Client: What is the target, and where does the nanobody sit on it?

Consultant: It is a bacterial ferrous iron transporter FeoA-like domain-containing protein, possibly just one domain of it. The site lies mostly on strands and mixes hydrophobic side chains with charged and polar ones.

Client: The target sequence is: MKKSNITAEKQLLLKKLSMANSGDEGRIVSVHGDNRFLSRITSMGLTIGSAINVIQNENKRPILVHARDTMIAINRKECEKILLEVMEK

The starting nanobody is: QVQLQESGGGLVQAGGSLRLSCAASGNIGSINIMGWYRQAPGKERELVAGIGVLGITNYADSVKGRFTISRDNAKNTVYLQMNSLKPEDTAVYYCAVVNYPNTYFGEGADYWGQGTQVTVSS

Folding the sequences together gives this model.
Amino acid sequence: MKKSNITAEKQLLLKKLSMANSGDEGRIVSVHGDNRFLSRITSMGLTIGSAINVIQNENKRPILVHARDTMIAINRKECEKILLEVMEK
Amino acid sequence: QVQLQESGGGLVQAGGSLRLSCAASGNIGSINIMGWYRQAPGKERELVAGIGVLGITNYADSVKGRFTISRDNAKNTVYLQMNSLKPEDTAVYYCAVVNYPNTYFGEGADYWGQGTQVTVSS
Repeated sequence: MKKSNITAEKQLLLKKLSMANSGDEGRIVSVHGDNRFLSRITSMGLTIGSAINVIQNENKRPILVHARDTMIAINRKECEKILLEVMEK
Repeated sequence: QVQLQESGGGLVQAGGSLRLSCAASGNIGSINIMGWYRQAPGKERELVAGIGVLGITNYADSVKGRFTISRDNAKNTVYLQMNSLKPEDTAVYYCAVVNYPNTYFGEGADYWGQGTQVTVSS
């Protein structure tokens, strides 16, 4: 089955943050990198299970997300290391 | 290799309930989506429900409100509670798993069970 027979409903998927679309809602399922990177991501409130909303993903710009009550801009190389469990439409 | 074993199928009267289980053996990785597809005779296999490791769920419109998917991450086991069963729910139900780096659960799966028959009589 190439596509779900389910019309217009959001799809459950695994997606790198670097590939996320504006309006995607999800939770961080994986962050990997060296200890310095992991510590920095954690200090921004981005840990396993954190809910995030993708606000803006425009080519050649950092990806803007909303996590908890904070807007965070994350560079694209870092977003390649963050995997989301997301419902997307 | 990964093997998926379904159980809990059977014959039930309309309005009844069944609970399917699917246990994965082998290494499915810590990041995956598990769930269920079904195929009635002469029809295409269709998605029924999926659930990620953090508990985000997805249901076919035809089963919303009647079926509940859940999982036990420690056992790599997914469950489908099927209530208010109808004759049109009659199908072979297949357990399915998608691993990272594959990204979609509605387009097929990396691993499939052998299927368990569910038959709902009027």

Consultant: Numbering is sequential along each chain, with no antibody scheme. Every structure and every shift in binding here is computed, and none is confirmed by experiment. Each round modifies the best design so far, which we call the template.

Client: The first round changes binder Asn58 to Lys in CDR2, where the asparagine rests against target Met87. Does that weaken or strengthen binding?

Consultant: It weakens predicted binding. The variant has no reliable pose, so I can only infer that a long, charged side chain fits poorly beside that methionine.

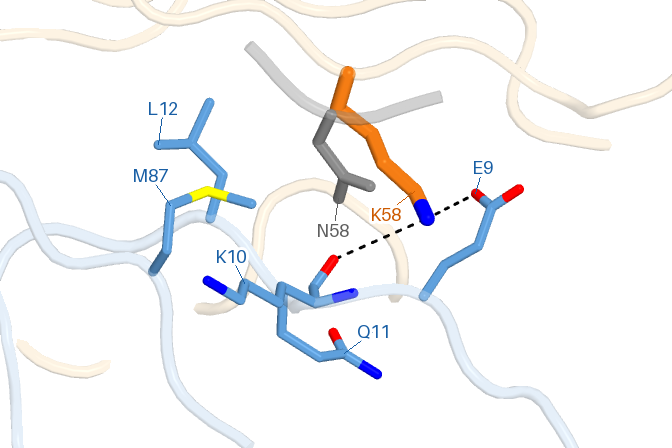
Binder Asn58 to Lys, with the old side chain gray, the new one orange, and target residues including Lys10, Leu12 and Met87 blue. Each close-up shows one of several predicted models, with close polar atoms joined by dashes; the text goes by what most predictions agree on, which may be fewer bonds.

Client: Binder Gly52 in CDR2 grazes target Leu12 and Glu85. Evaluate Gly52 to Ser: better binder, worse binder, or equivalent?

Consultant: A worse binder, by prediction. Its placement is uncertain, but there may be too little room here for even a small side chain.

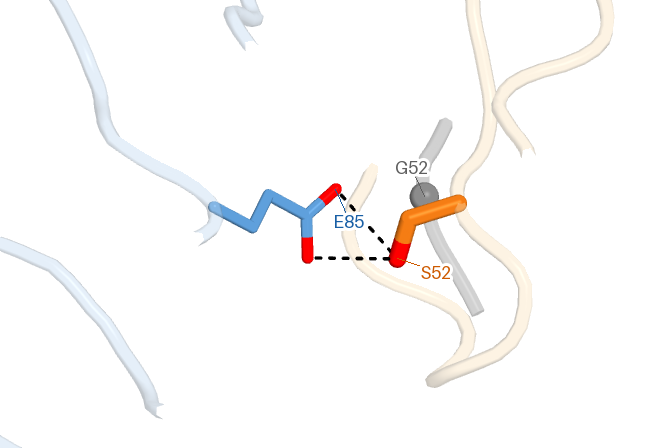
Binder Gly52 to Ser, beside target Glu85.

Client: Binder Gly55, also in CDR2, brushes target Glu85. Is the Gly55 to Ala variant worse at binding than the template?

Consultant: No, they're predicted to be comparable. A methyl group seems tolerable, although the lack of a dependable pose leaves its contacts unknown. The template keeps glycine.

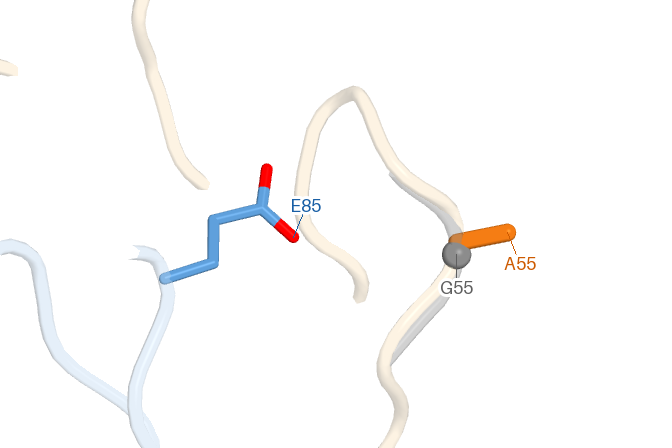
Binder Gly55 to Ala, beside target Glu85.

Client: Binder Leu54 in CDR2 lies against target Arg27, Val29, Gly49 and Glu85, and its backbone hydrogen-bonds to that glutamate. Does Leu54 to Thr weaken or strengthen binding?

Consultant: Neither; computed binding is steady, so leucine stays. Threonine keeps the backbone bond and the packing with target Arg27 and Glu85, and adds a hydrogen bond to Glu85. It no longer reaches target Val29 or Gly49, and the gains and losses may cancel.

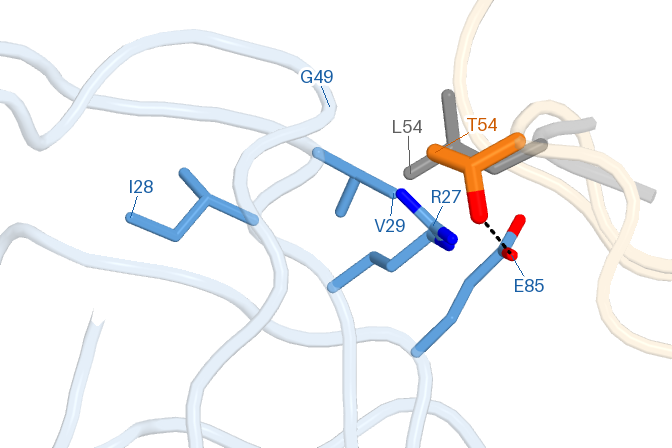
Binder Leu54 to Thr, with target Arg27, Val29, Gly49 and Glu85.

Client: In CDR3, binder Glu107 has only glancing contact with target Lys2 and Lys3. Is Glu107 to Gln better, worse, or equivalent?

Consultant: Equivalent in the predictions, and not adopted. Glutamine just brushes target Gln11. The negative charge apparently gains little from those lysines.

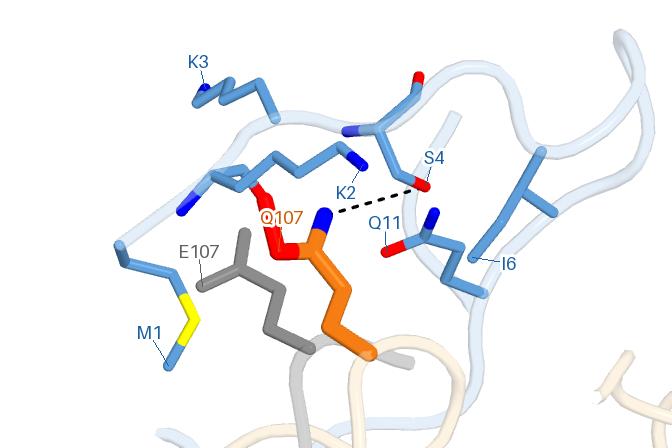
Binder Glu107 to Gln, with target residues including Lys2, Lys3 and Gln11.

Client: Binder Asn32 in CDR1 lightly touches target Leu14. Is the Asn32 to Asp variant worse at binding than the template?

Consultant: Yes, it's predicted to be worse, and no trustworthy pose emerges. The two side chains are similar in shape, so the cost may come from putting a charge near a hydrophobic leucine.

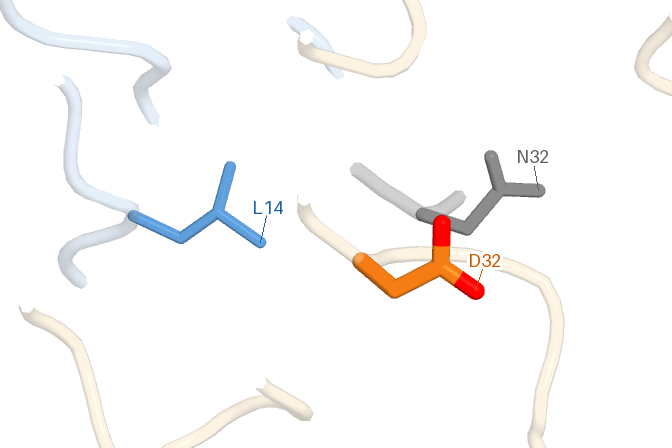
Binder Asn32 to Asp, beside target Leu14.

Client: Back to binder Gly55 and its faint contact with target Glu85. Does Gly55 to Arg weaken or strengthen binding?

Consultant: Neither; modelled binding holds steady, and the template stands. Arginine only skims target Glu85, forming no salt bridge. Elsewhere, binder Tyr104 gains packing with target Gln11 and Glu88 and a hydrogen bond to the latter, without net benefit. As with alanine, the side chain at 55 seems to matter little.

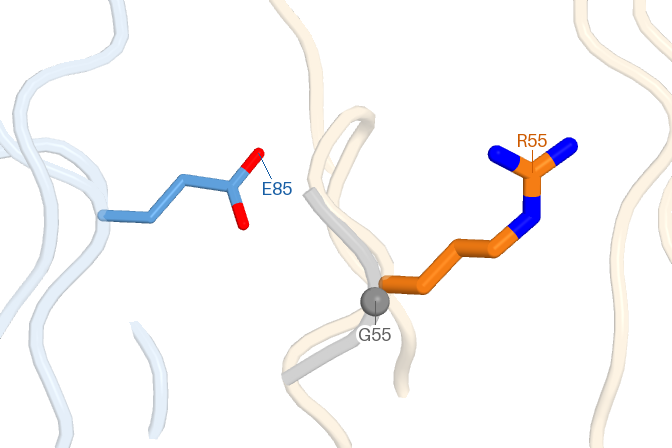
Binder Gly55 to Arg, beside target Glu85.

Client: Evaluate binder Leu54 to Ala, replacing the leucine that contacts target Arg27, Val29, Gly49 and Glu85: better, worse, or equivalent?

Consultant: A far better binder by prediction, and it becomes the template. Alanine still sits against target Arg27 and Glu85 and keeps the backbone bond, while binder Ile31 loses contact with target Val29. The contacts alone don't explain the gain. Perhaps a small side chain lets the loop settle more comfortably than the bulkier leucine or branched threonine does.

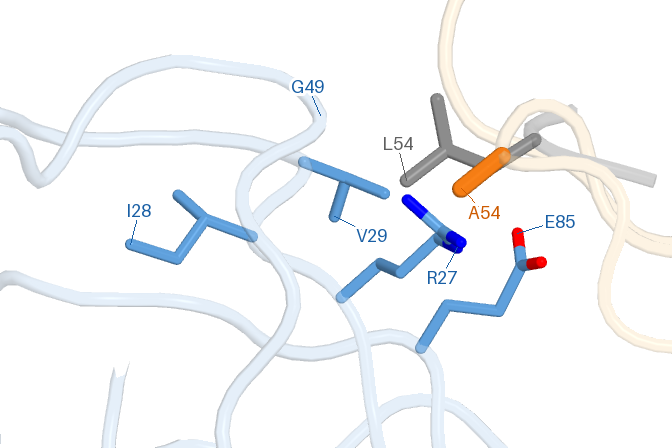
Binder Leu54 to Ala, with target Arg27, Val29, Gly49 and Glu85.

Client: Binder Gly50 in CDR2 just reaches target Leu12. Is the Gly50 to Glu variant worse at binding than the new template?

Consultant: Yes, far worse in the predictions, with no reliable pose. Glutamate probably forces both bulk and charge into a tight space near the leucine, where it would lose favorable contact with water.

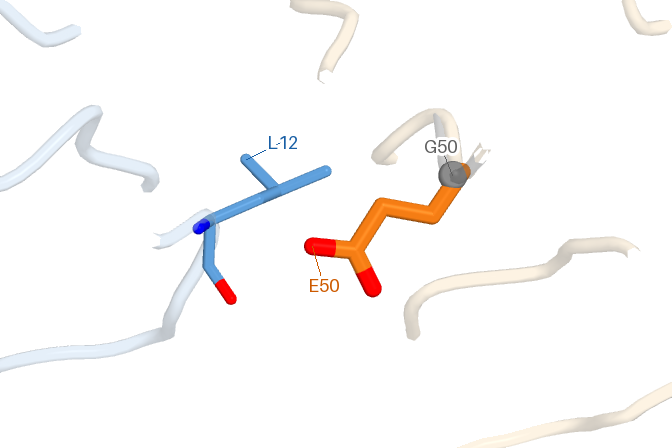
Binder Gly50 to Glu, overlaid on the earlier design's pose beside target Leu12.

Client: Binder Gly106 in CDR3 grazes target Gln11. Does Gly106 to Asn weaken or strengthen binding?

Consultant: Neither; expected binding is steady. Asparagine leans on target Gln11 and hydrogen-bonds to the backbone of target Lys10. Such a bond may merely replace one with water, and the substitution isn't carried forward.

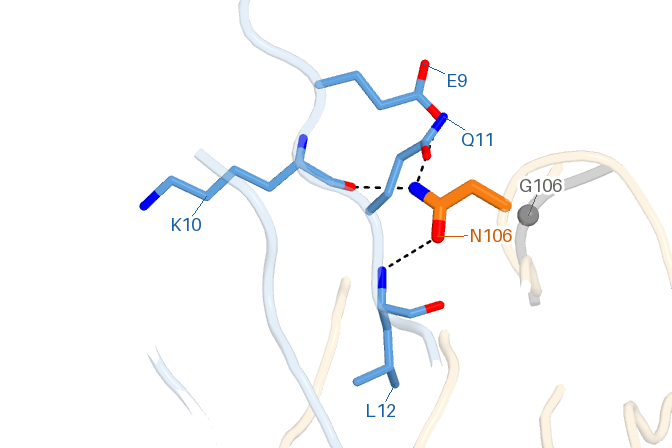
Binder Gly106 to Asn, with target Glu9, Lys10, Gln11 and Leu12.

Client: Binder Tyr104 in CDR3 rests on target Gln11 and Leu13. How does Tyr104 to Phe rate: better, worse, or equivalent?

Consultant: Equivalent, as computed, so the template is unchanged. Phenylalanine covers the same residues, suggesting that the tyrosine hydroxyl adds little.

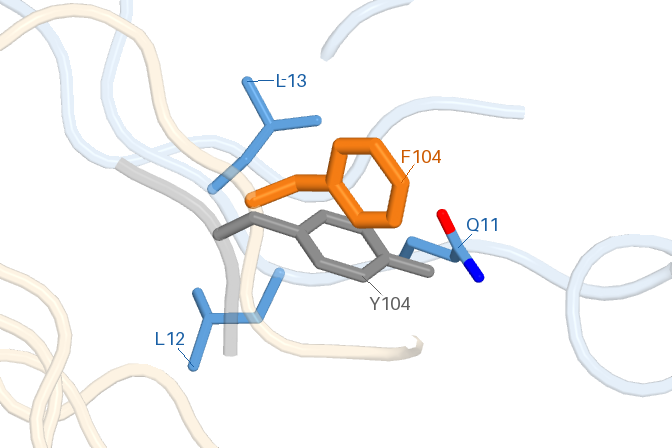
Binder Tyr104 to Phe, with target Gln11, Leu12 and Leu13.

Client: This round pairs binder Ile31 to Lys in CDR1 with Ile56 to Glu in CDR2. The first isoleucine contacts target Leu14 and Leu83. The second contacts target Leu12, Gly26, Arg27, Glu85 and Met87, with a backbone hydrogen bond to Glu85. Is this variant worse than the template?

Consultant: Yes, predicted binding is far worse, and the pose is unresolved. Both substitutions put charge on hydrophobic surfaces, and the new glutamate may also repel target Glu85. Because they come together, neither can be singled out.

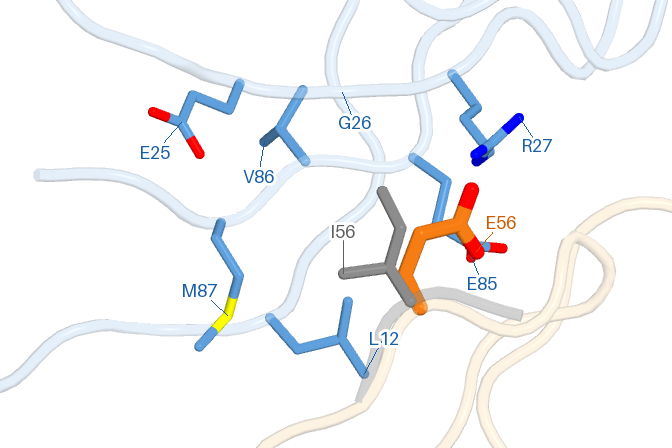
Binder Ile56 to Glu, overlaid on the earlier design's pose, with target residues including Leu12, Arg27, Glu85 and Met87.

Client: Does binder Gly52 to Asn weaken or strengthen binding? The glycine still lightly touches target Leu12 and Glu85.

Consultant: It greatly weakens predicted binding and leaves no dependable pose. Taken with serine, this suggests that the position needs glycine's small size or its backbone freedom.

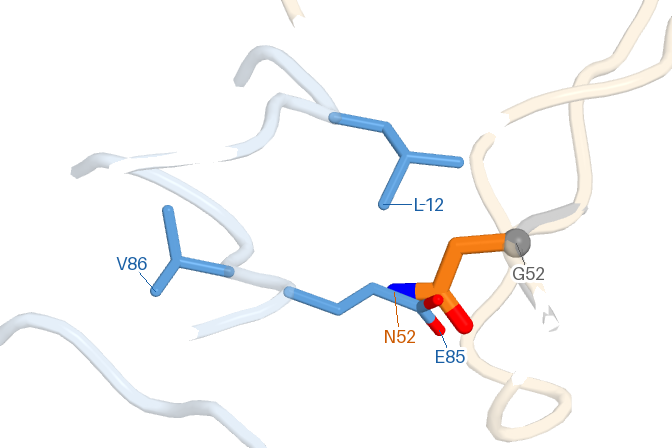
Binder Gly52 to Asn, overlaid on the earlier design's pose, with target Leu12, Glu85 and Val86.

Client: Evaluate binder Tyr104 to Arg, replacing the ring that lies on target Gln11 and Leu13: better, worse, or equivalent?

Consultant: A better binder in the predictions, and the new template. Arginine keeps both contacts, hydrogen-bonds to target Gln11 and forms a salt bridge with target Glu88. Its long stem probably stands in for the ring, while its charged tip offers what tyrosine and phenylalanine cannot.

Other contacts shift too. The backbone bond with target Leu14 passes from binder Thr103 to Asn102, and binder Tyr100 leaves target Leu14 and Leu83. Binder Phe105 gains packing with target Leu12, and binder Ile31 regains target Val29.

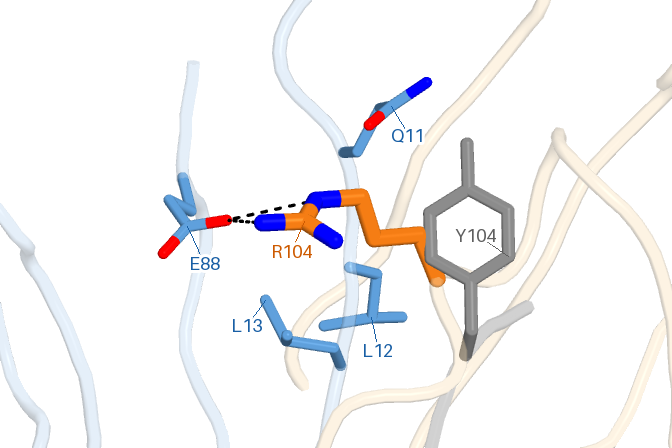
Binder Tyr104 to Arg, with target Gln11, Leu12, Leu13 and Glu88.

Client: Next are binder Val98 to Ala and Pro101 to Val, together in CDR3. Both old residues skim target Leu14, and the proline also skims target Leu83. Does the pair weaken or strengthen binding?

Consultant: It strengthens modelled binding, so both join the template. The light contacts persist, and Val101 now also brushes target Lys15 and Lys16. Binder Ile31 loses target Leu83, while binder Arg104 and Glu107 lose hydrogen bonds to target Gln11. These changes don't account for the improvement. The loop may adopt a more favorable shape, but neither substitution can take the credit alone.

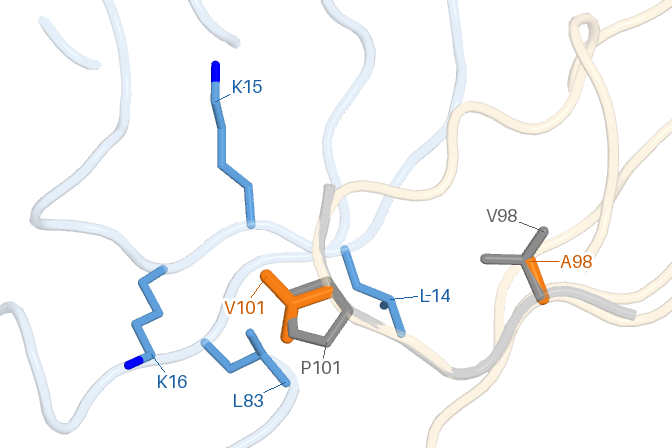
Binder Pro101 to Val and Val98 to Ala, with target Leu14, Lys15, Lys16 and Leu83.

Client: Binder Phe105 in CDR3 presses against target Leu12, and their backbones share a hydrogen bond. Is the Phe105 to Leu variant worse at binding than the template?

Consultant: Yes, it's predicted to be far worse. Leucine hardly reaches target Leu12 and the backbone bond is gone, although binder Ile31 recovers target Leu83. The ring may hold this stretch of backbone in position to pair with the target's strand.

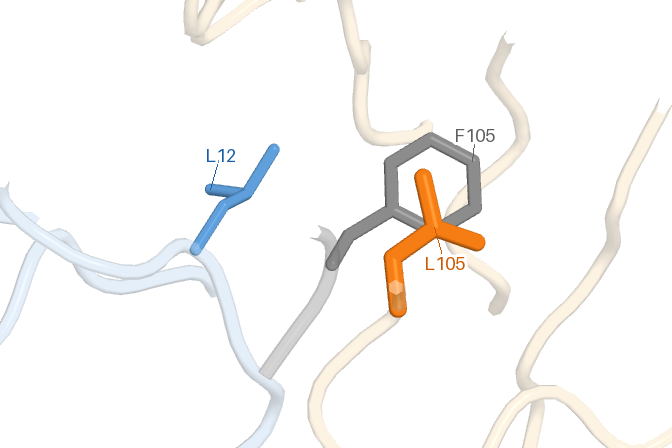
Binder Phe105 to Leu, beside target Leu12.

Client: Take the same phenylalanine, with its packing and backbone bond to target Leu12. Is Phe105 to Ile better, worse, or equivalent?

Consultant: A worse binder, as computed, so phenylalanine stays. Isoleucine loses both interactions and only grazes target Ile6 and Gln11. Binder Val101 settles against target Lys15 and Leu83, but binder Val53, Ile56 and Arg104 lose their packing with target Val29, Met87 and Leu13, respectively. As with leucine, being hydrophobic seems insufficient without the ring's size and shape.

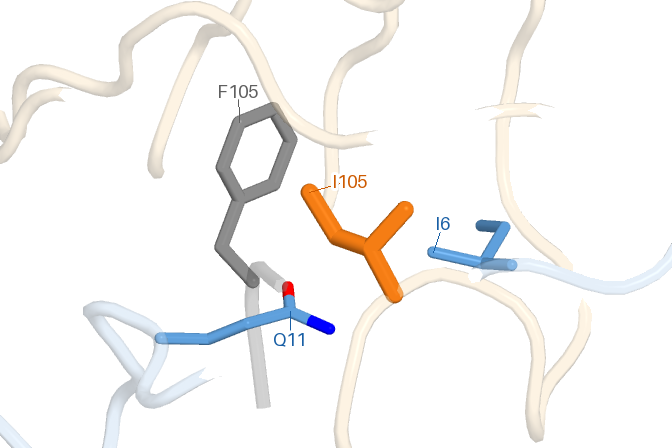
Binder Phe105 to Ile, with the old binder overlaid on the new pose near target Ile6 and Gln11.

Client: Which design is best overall?

Consultant: The one carrying Leu54 to Ala, Val98 to Ala, Pro101 to Val and Tyr104 to Arg, which is predicted to bind far better than the start and has a confidently modelled interface. Its sequence is: QVQLQESGGGLVQAGGSLRLSCAASGNIGSINIMGWYRQAPGKERELVAGIGVAGITNYADSVKGRFTISRDNAKNTVYLQMNSLKPEDTAVYYCAVANYVNTRFGEGADYWGQGTQVTVSS

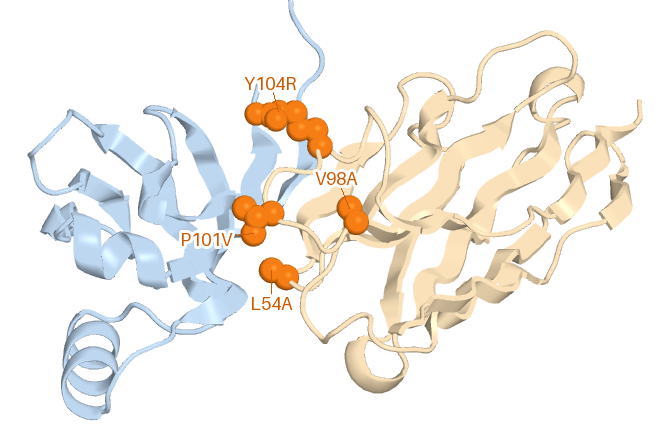
The final complex, with the target pale blue, the binder pale orange, and side chains that differ from the start as orange spheres.

Client: What does this target want from a binder?

Consultant: The predictions favor hydrophobic cover for target Leu12, Leu13, Leu14, Val29 and Met87, supplied by binder Ile31, Ile33, Val53, Ile56 and an aromatic Phe105. Backbone hydrogen bonds secure that cover: binder residues 53 to 56 bond to target Glu85, while binder Asn102 and Phe105 pair with target Leu14 and Leu12. They also favor a small alanine at binder position 54, an arginine at 104 that reaches target Glu88, and binder Ala98 with Val101 as a pair.

On the binder, they argue against replacing Gly52, putting glutamate at 50, or trading the ring at 105 for leucine or isoleucine. Aspartate at 32, lysine at 58, and charges at 31 and 56 together are also disfavored. Positions 55, 106 and 107 appear to tolerate the substitutions tried, with no predicted gain.